# Fitting a minibinder to tRNA-specific adenosine deaminase

A binder faces awkward chemistry at this site on tRNA-specific adenosine deaminase. One helix mixes negatively charged glutamates with oily methionine and leucine, and the neighboring loop exposes polar backbone. Covering the oily groups can favor binding, but burying polar ones without partners carries a cost.

Target sequence: MSNRKSWKEYFMEITNLVATRSTCDRALVGCLLVNDDNRIVSTGYNGSVKKNPHCDDIGHKIRDSHCIATIHAEINALLYCAKEGISVKDCTAYVTHFPCLNCTKALIQAGIKKIYFQNDYRVDEYAMELLNINGINIEKLSLK

Starting binder, 63 residues: YYDEHIDRERFSLDRVERVARVFAVGPAVDDDSTLVFFELDGRNYIARYDARGRPLRVLRLPR

The predicted pose of the binder on its target:
């Protein structure tokens, strides 16, 4: 009898593990970018800007009830690819949480074609509209 | 985009959760409503619901 995980389950579990490296305990968010050959081309987690102290070390910088000291997982994953010259066109993004509006815009402009997420703690109507008009598939995954 | 005249039975949260293909559901970032992004009868929608699951607004999205 096979215990082989599906690709969606496999990649989302990896994404959850990536999230555990987040440096801001208000939001443990992880992101994976996976190409059509089921290869992981990038990962990202919520973290401080380079050389800036982590929230765990100095506390949170809050604006409008949100921590502003970190870069979101999705943006970190995309920026690694930009830094290293890796194309993410037509990749699938696995994200622990529904992407915020800014991350949704970034994923769209980077050419991501599909998004899987687990948690919809907060969802943005305009992000949903942008995903729809750009033909980007988004689907909530229920692991188990 | 356009708001559809709300058929409260067709678009109730309970029915949408039962019969539609739901892509996302969760608390809206901008108010106390619940947002649902879903496909029903071959069309995509975004709907807002009050705390009792009554539709406040239903937006039919272009293809």
């Amino acid at each position: 009898m096979s215990n082989r995980k599906s690709w969606k389950e496999y990649f989302m579990e990896i994404t959850n593990l990536v999230a555990t490296r987040s440096t801001c305990d208000r939001a443990l968010v992880g992101c994976l970018l996976v190409n059509d050959d089921n290869r992981i081309v990038s990962t990202g987690y919520n973290g401080s800007v380079k050389k800036n102290p982590h929230c765990d070390d100095i506390g949170h910088k809050i604006r409008d009830s949100h921590c502003i000291a970190t870069i979101h997982a999705e943006i970190n994953a995309l920026l690694y690819c930009a830094k290293e010259g890796i194309s993410v066109k037509d990749c699938t993004a696995y994200v622990t949480h529904f992407p915020c509006l800014n991350c949704t815009k970034a994923l769209i402009q980077a050419g991501i074609k599909k998004i899987y997420f687990q948690n919809d703690y907060r969802v943005d109507e305009y992000a949903m509209e942008l995903l729809n008009i750009n033909g980007i598939n988004i689907e909530k995954l229920s692991l188990k | 985009y356009y708001d559809e005249h709300i058929d409260r039975e067709r678009f109730s949260l309970d029915r949408v959760e039962r019969v539609a293909r739901v892509f996302a559901v969760g608390p809206a970032v901008d108010d106390d409503s619940t947002l649902v992004f879903f496909e029903l009868d071959g069309r995509n929608y975004i709907a807002r619901y009050d705390a009792r699951g009554r539709p406040l607004r239903v937006l039919r999205l272009p293809r």

Every structure and binding effect described here was computed, not measured. Each variant added one mutation to the working design, the best binder up to that point, and was compared with it.

## 1. Phe37 to Trp

Phe37, on the binder's second strand, lay against the target's Met128, Asn132 and Ile138. With tryptophan there, predicted affinity was much higher, and the variant became the working design.

Trp37 kept those contacts and reached target Leu131, while binder Leu35 gained contact with Met128. The larger ring probably covered this mostly hydrophobic patch more completely.

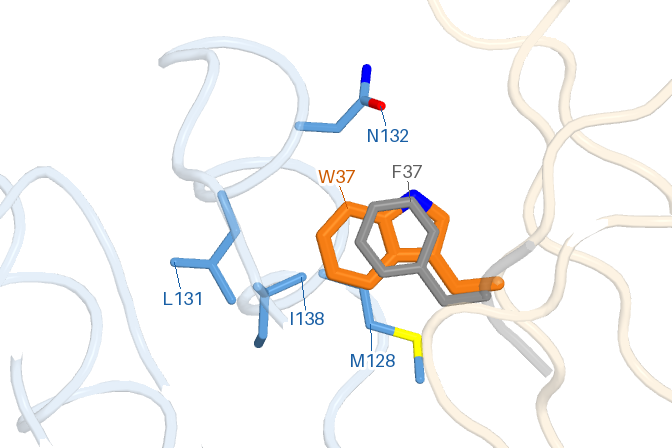
Phe37 to Trp beside Met128, Leu131, Asn132 and Ile138, with the old side chain gray, the new one orange and target residues blue. In every panel, a dashed line is a polar contact in that particular model; the text counts only contacts that most of the models share.

## 2. Val29 to Trp

The binder's loop residue Val29 rested against target Arg122, Val123 and Asp124, and formed a backbone hydrogen bond with Val123. Tryptophan was computed to be strongly unfavorable, so valine stayed.

No reliable bound arrangement emerged. The bulky ring may not have fitted where the two backbones came so close.

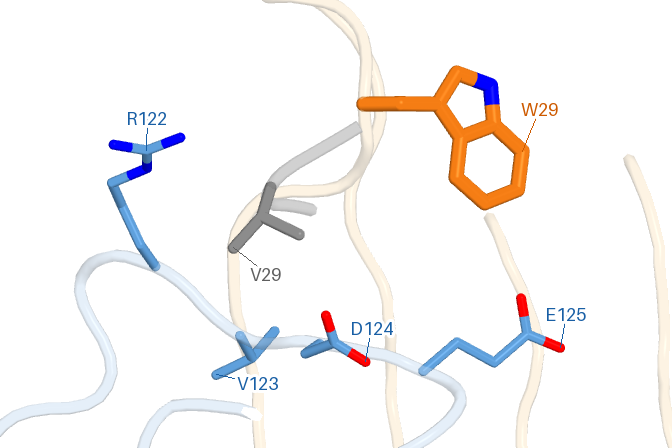
Val29 to Trp, overlaid on the earlier design's pose, with target residues Arg122 to Glu125.

## 3. Trp37 to Asp

Binder Trp37 covered the target's Met128, Leu131, Asn132 and Ile138. The predicted effect of aspartate was strongly negative, and it was discarded.

The complex could not be modelled with confidence. A short, charged side chain would presumably leave the patch uncovered and be costly to bury.

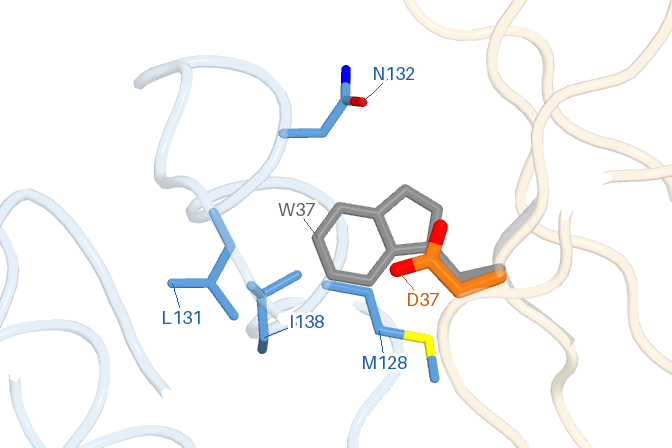
Trp37 to Asp, superimposed on the earlier pose, beside target Met128, Leu131, Asn132 and Ile138.

## 4. Arg57 to Ala

From the binder's fourth strand, Arg57 made a salt bridge with target Glu125. Alanine left predicted affinity much lower, so arginine was retained.

The binder's placement became uncertain. Losing a positive charge opposite the acidic helix was a plausible cause.

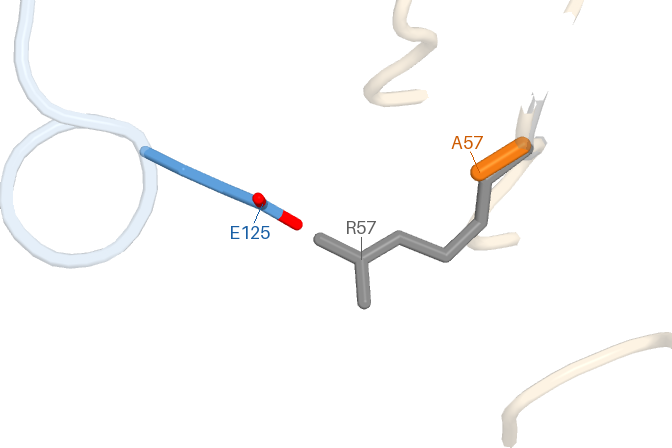
Arg57 to Ala, laid over the earlier pose, with target Glu125.

## 5. Leu61 to Arg

Leu61, in the binder's closing loop, touched target Asn132. The mutation to arginine was computed to be highly unfavorable and was dropped.

Arg61 still touched Asn132 and added hydrogen bonds to it, including to its backbone, so the contacts did not explain the loss. Perhaps those bonds failed to repay the cost of taking a charged group out of water.

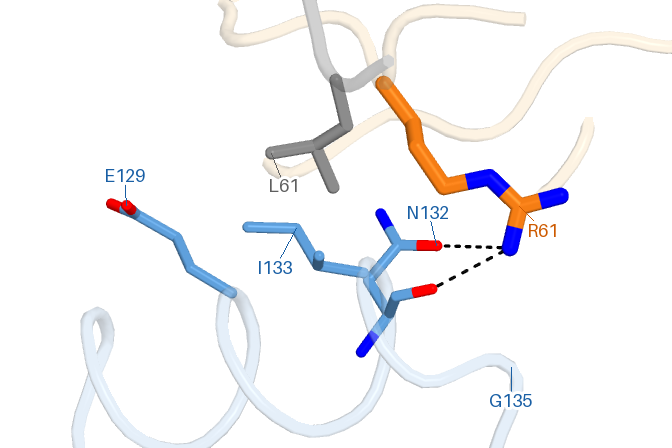
Leu61 to Arg near target Glu129, Asn132, Ile133 and Gly135.

## 6. Ala28 to Leu

Ala28, in a binder loop, only grazed target Val123. Predicted affinity was far lower with leucine, and the working design stood.

There was no dependable model of the complex. The longer side chain may have crowded the nearby backbone pairing.

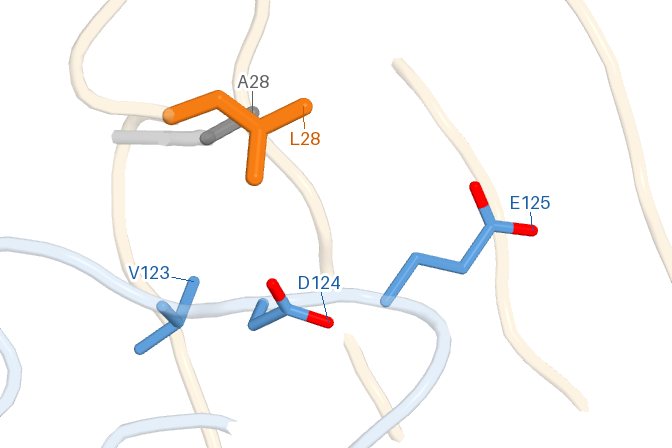
Ala28 to Leu, overlaid on the earlier pose, with target Val123, Asp124 and Glu125.

## 7. Val29 to Ile

Binder Val29 sat along target Arg122, Val123 and Asp124. Isoleucine had a negative predicted effect and was not kept.

Ile29 preserved the backbone bond to Val123 and the contact with Asp124, but no longer nestled against Arg122 or Val123. Together with the tryptophan result, this suggested a space that suited valine, where even one extra carbon disturbed the fit.

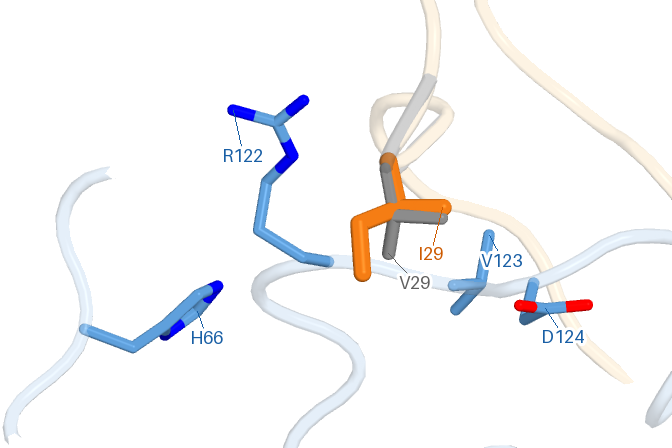
Val29 to Ile with target His66, Arg122, Val123 and Asp124.

## 8. Ala24 to Val

On the binder's first strand, Ala24 met the target's Phe98 and Phe117. Valine left predicted affinity about the same, so alanine remained.

Val24 touched both rings, plus Val123 and Met128. There seemed to be room for it, but the wider contact brought no clear benefit.

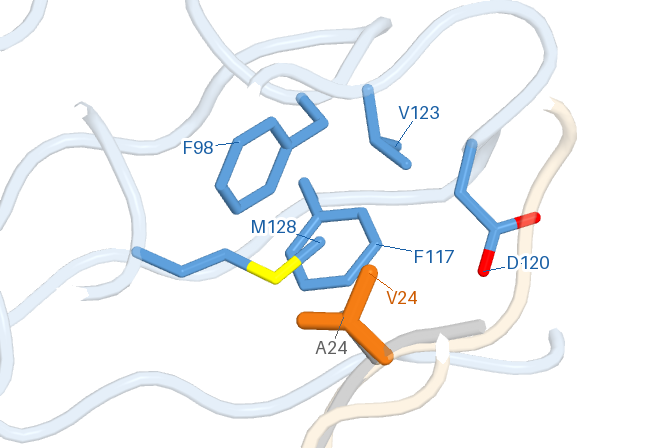
Ala24 to Val among target Phe98, Phe117, Asp120, Val123 and Met128.

## 9. Leu59 to Phe

Leu59, on the binder's fourth strand, leaned against target Glu129. Phenylalanine was computed to be very unfavorable and was set aside.

The prediction gave no trustworthy binding position. A rigid, nonpolar ring may have crowded the glutamates without offering their charges a partner.

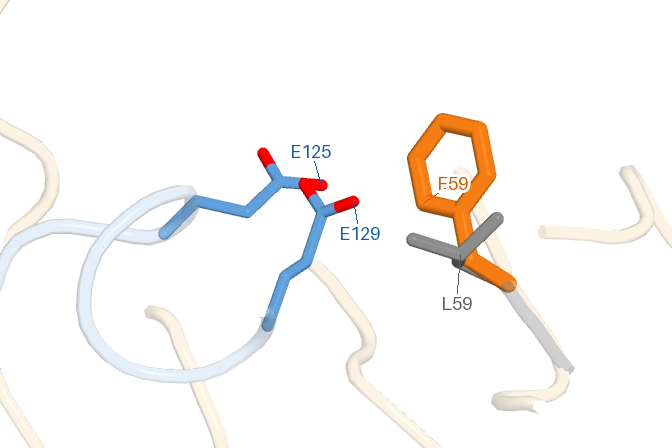
Leu59 to Phe, superimposed on the earlier pose, with target Glu125 and Glu129.

## 10. Leu59 to Arg

The same binder leucine, lying against target Glu129, was changed to arginine. Predicted affinity was higher, and this variant became the working design.

Arg59 formed salt bridges with Glu125 and Glu129, although binder Leu35 lost contact with Met128. A flexible, positive side chain probably matched this acidic stretch better than leucine had.

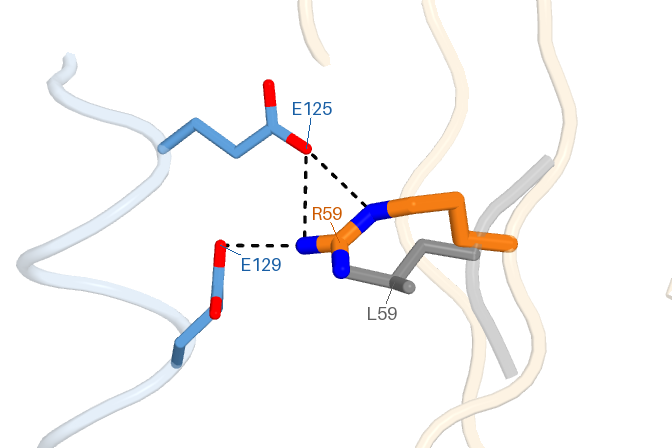
Leu59 to Arg opposite target Glu125 and Glu129.

## 11. Ala28 to Ser

In the new working design, binder Ala28 brushed target Arg122 and Val123. The predicted effect of serine was essentially neutral, and it was not adopted.

Ser28 touched Val123 only lightly, and binder Leu35 regained Met128. Given the leucine result, small size appeared to matter more here than polarity.

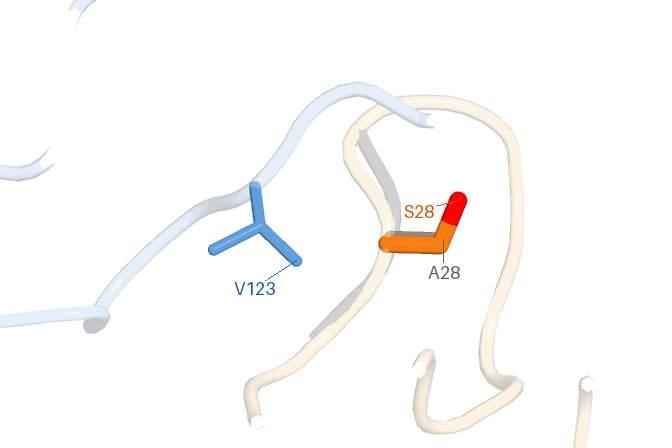
Ala28 to Ser beside target Val123.

## 12. Leu61 to Ile

Binder Leu61 rested on target Asn132. Swapping it for isoleucine was computed to make little difference, so leucine stayed.

Ile61 kept the contact. Elsewhere in the binder, Leu35 reached Met128 and Trp37 hydrogen-bonded to Asn132. Unlike arginine, isoleucine preserved leucine's size and nonpolar character, which likely explained why it was tolerated.

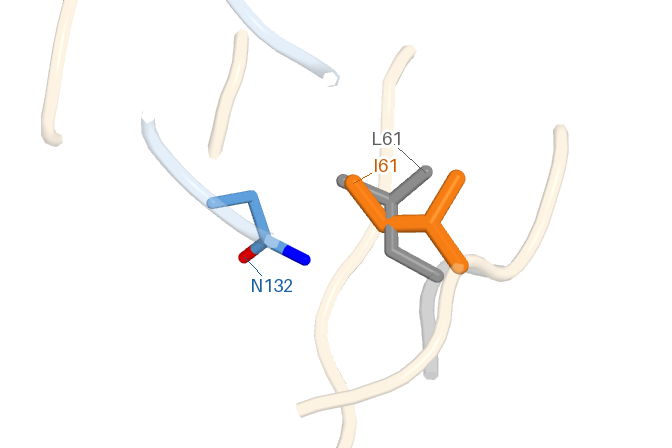
Leu61 to Ile next to target Asn132.

## 13. Ala24 to Val, with Arg59 present

Binder Ala24, which now touched only target Phe98, was again replaced with valine. Predicted affinity hardly moved, and the working design was unchanged.

Val24 contacted Phe98, Phe117, Val123 and Met128, and binder Leu35 also met Met128. As before, extra contacts did not translate into a predicted gain.

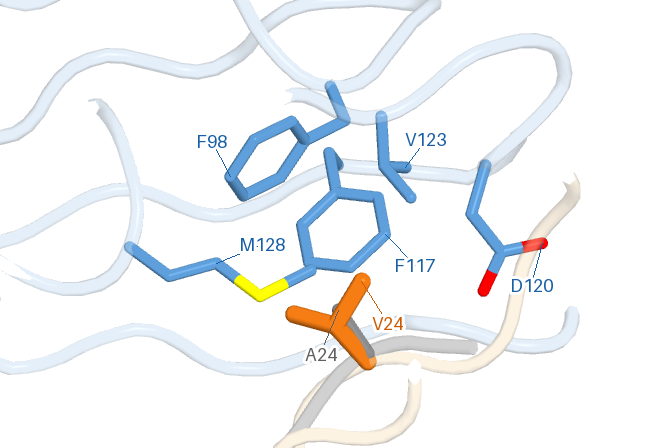
Ala24 to Val with target Phe98, Phe117, Asp120, Val123 and Met128.

## 14. Pro62 to Ala

Near the binder's C-terminus, the backbone of Pro62 hydrogen-bonded to target Asn132. Alanine had no appreciable predicted effect and was not carried forward.

Ala62 made no lasting contact with the target, while binder Arg63 came to lie against Asn132. The bond may have been dispensable, or the new contact may have compensated.

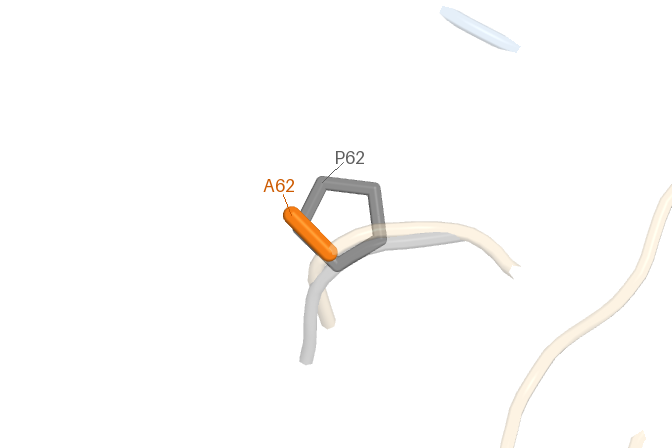
Pro62 to Ala, with no target residue near enough to draw.

## 15. Arg59 to Tyr

Binder Arg59 bridged the target's Glu125 and Glu129. With tyrosine, predicted affinity was much lower, so arginine was kept.

Tyr59 lay against Glu125 without forming salt bridges. That glutamate also lost its contact with binder Ile46 and its salt bridge with Arg57. Both aromatics tried at position 59 fared badly, suggesting a problem of shape as well as missing charge.

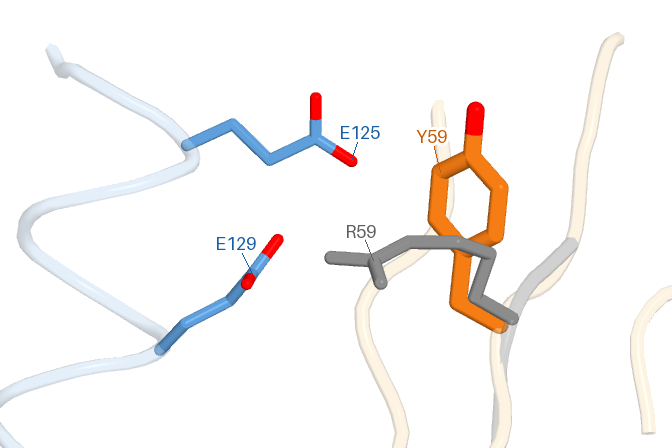
Arg59 to Tyr facing target Glu125 and Glu129.

## 16. Val36 to Ala

Val36, on the binder's second strand, had no persistent contact with the target. Alanine was computed to be favorable and joined the working design.

Ala36 made no persistent contact either, but its neighbors gained some: Leu35 touched target Met128, and Trp37 hydrogen-bonded to Asn132. The strand may have settled differently. However, the same contacts had appeared with Leu61 to Ile without benefit, so they did not fully explain the gain.

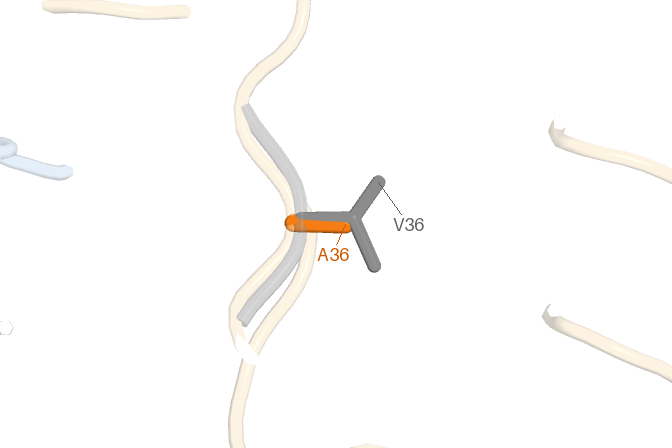
Val36 to Ala, with no target residue within drawing range.

## 17. Leu35 to Tyr

Binder Leu35 fitted against target Val123, Glu125 and Met128. Tyrosine's predicted effect was sharply negative, and leucine remained.

Tyr35 hydrogen-bonded to Glu125 and still touched it and Met128, but lost Val123. Binder Arg48 also lost its salt bridge with Glu125. The new bond was probably poor compensation for these losses.

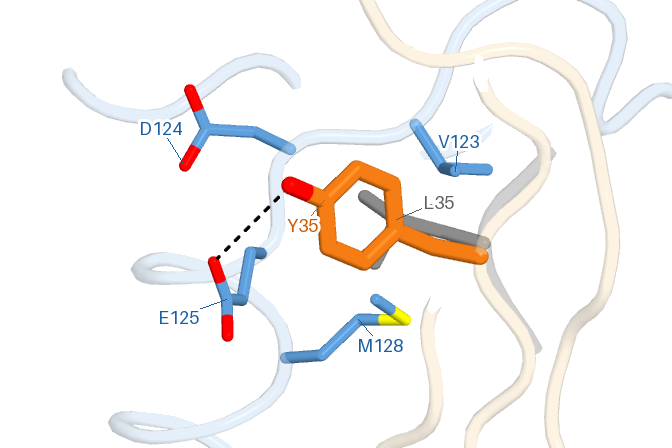
Leu35 to Tyr among target Val123, Asp124, Glu125 and Met128.

## The resulting design

The best design was variant 16, combining Phe37 to Trp, Leu59 to Arg and Val36 to Ala. Its predicted affinity was much higher than the starting binder's, and its interface was modelled with confidence.

Final sequence: YYDEHIDRERFSLDRVERVARVFAVGPAVDDDSTLAWFELDGRNYIARYDARGRPLRVRRLPR

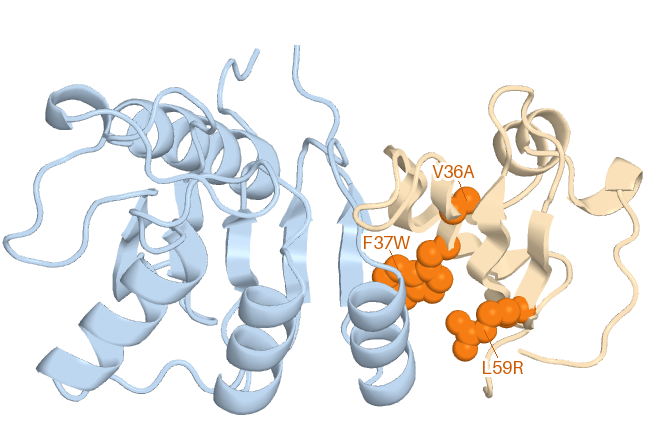
The final complex, with the target pale blue, the binder pale orange and side chains that differ from the start as orange spheres.

## What this target wants from a binder

The predictions favored a large aromatic at binder position 37, with tryptophan covering target Met128, Leu131, Asn132 and Ile138, and disfavored aspartate. Beside it, they preferred leucine to tyrosine at 35 and alanine to valine at 36.

Opposite the target's Glu125 and Glu129, they favored positive charge. Binder Arg48 and Arg59 supplied the final salt bridges, while Ile46 lay along the helix. Aromatics at 59 were disfavored. So was removing Arg57 in an earlier design, although its salt bridge was absent from the final model.

Along the target loop, binder Val25 bonded through its backbone to Asp120, and Pro27 and Val29 to Val123. Here the predictions favored compact side chains: alanine or serine at 28, and valine at 29. Near target Asn132, which also bonded to binder Asn44, position 61 suited leucine or isoleucine but not arginine. Overall, the predictions favored bulk over the hydrophobic patch and charge opposite the glutamates, while added contacts alone were an unreliable guide.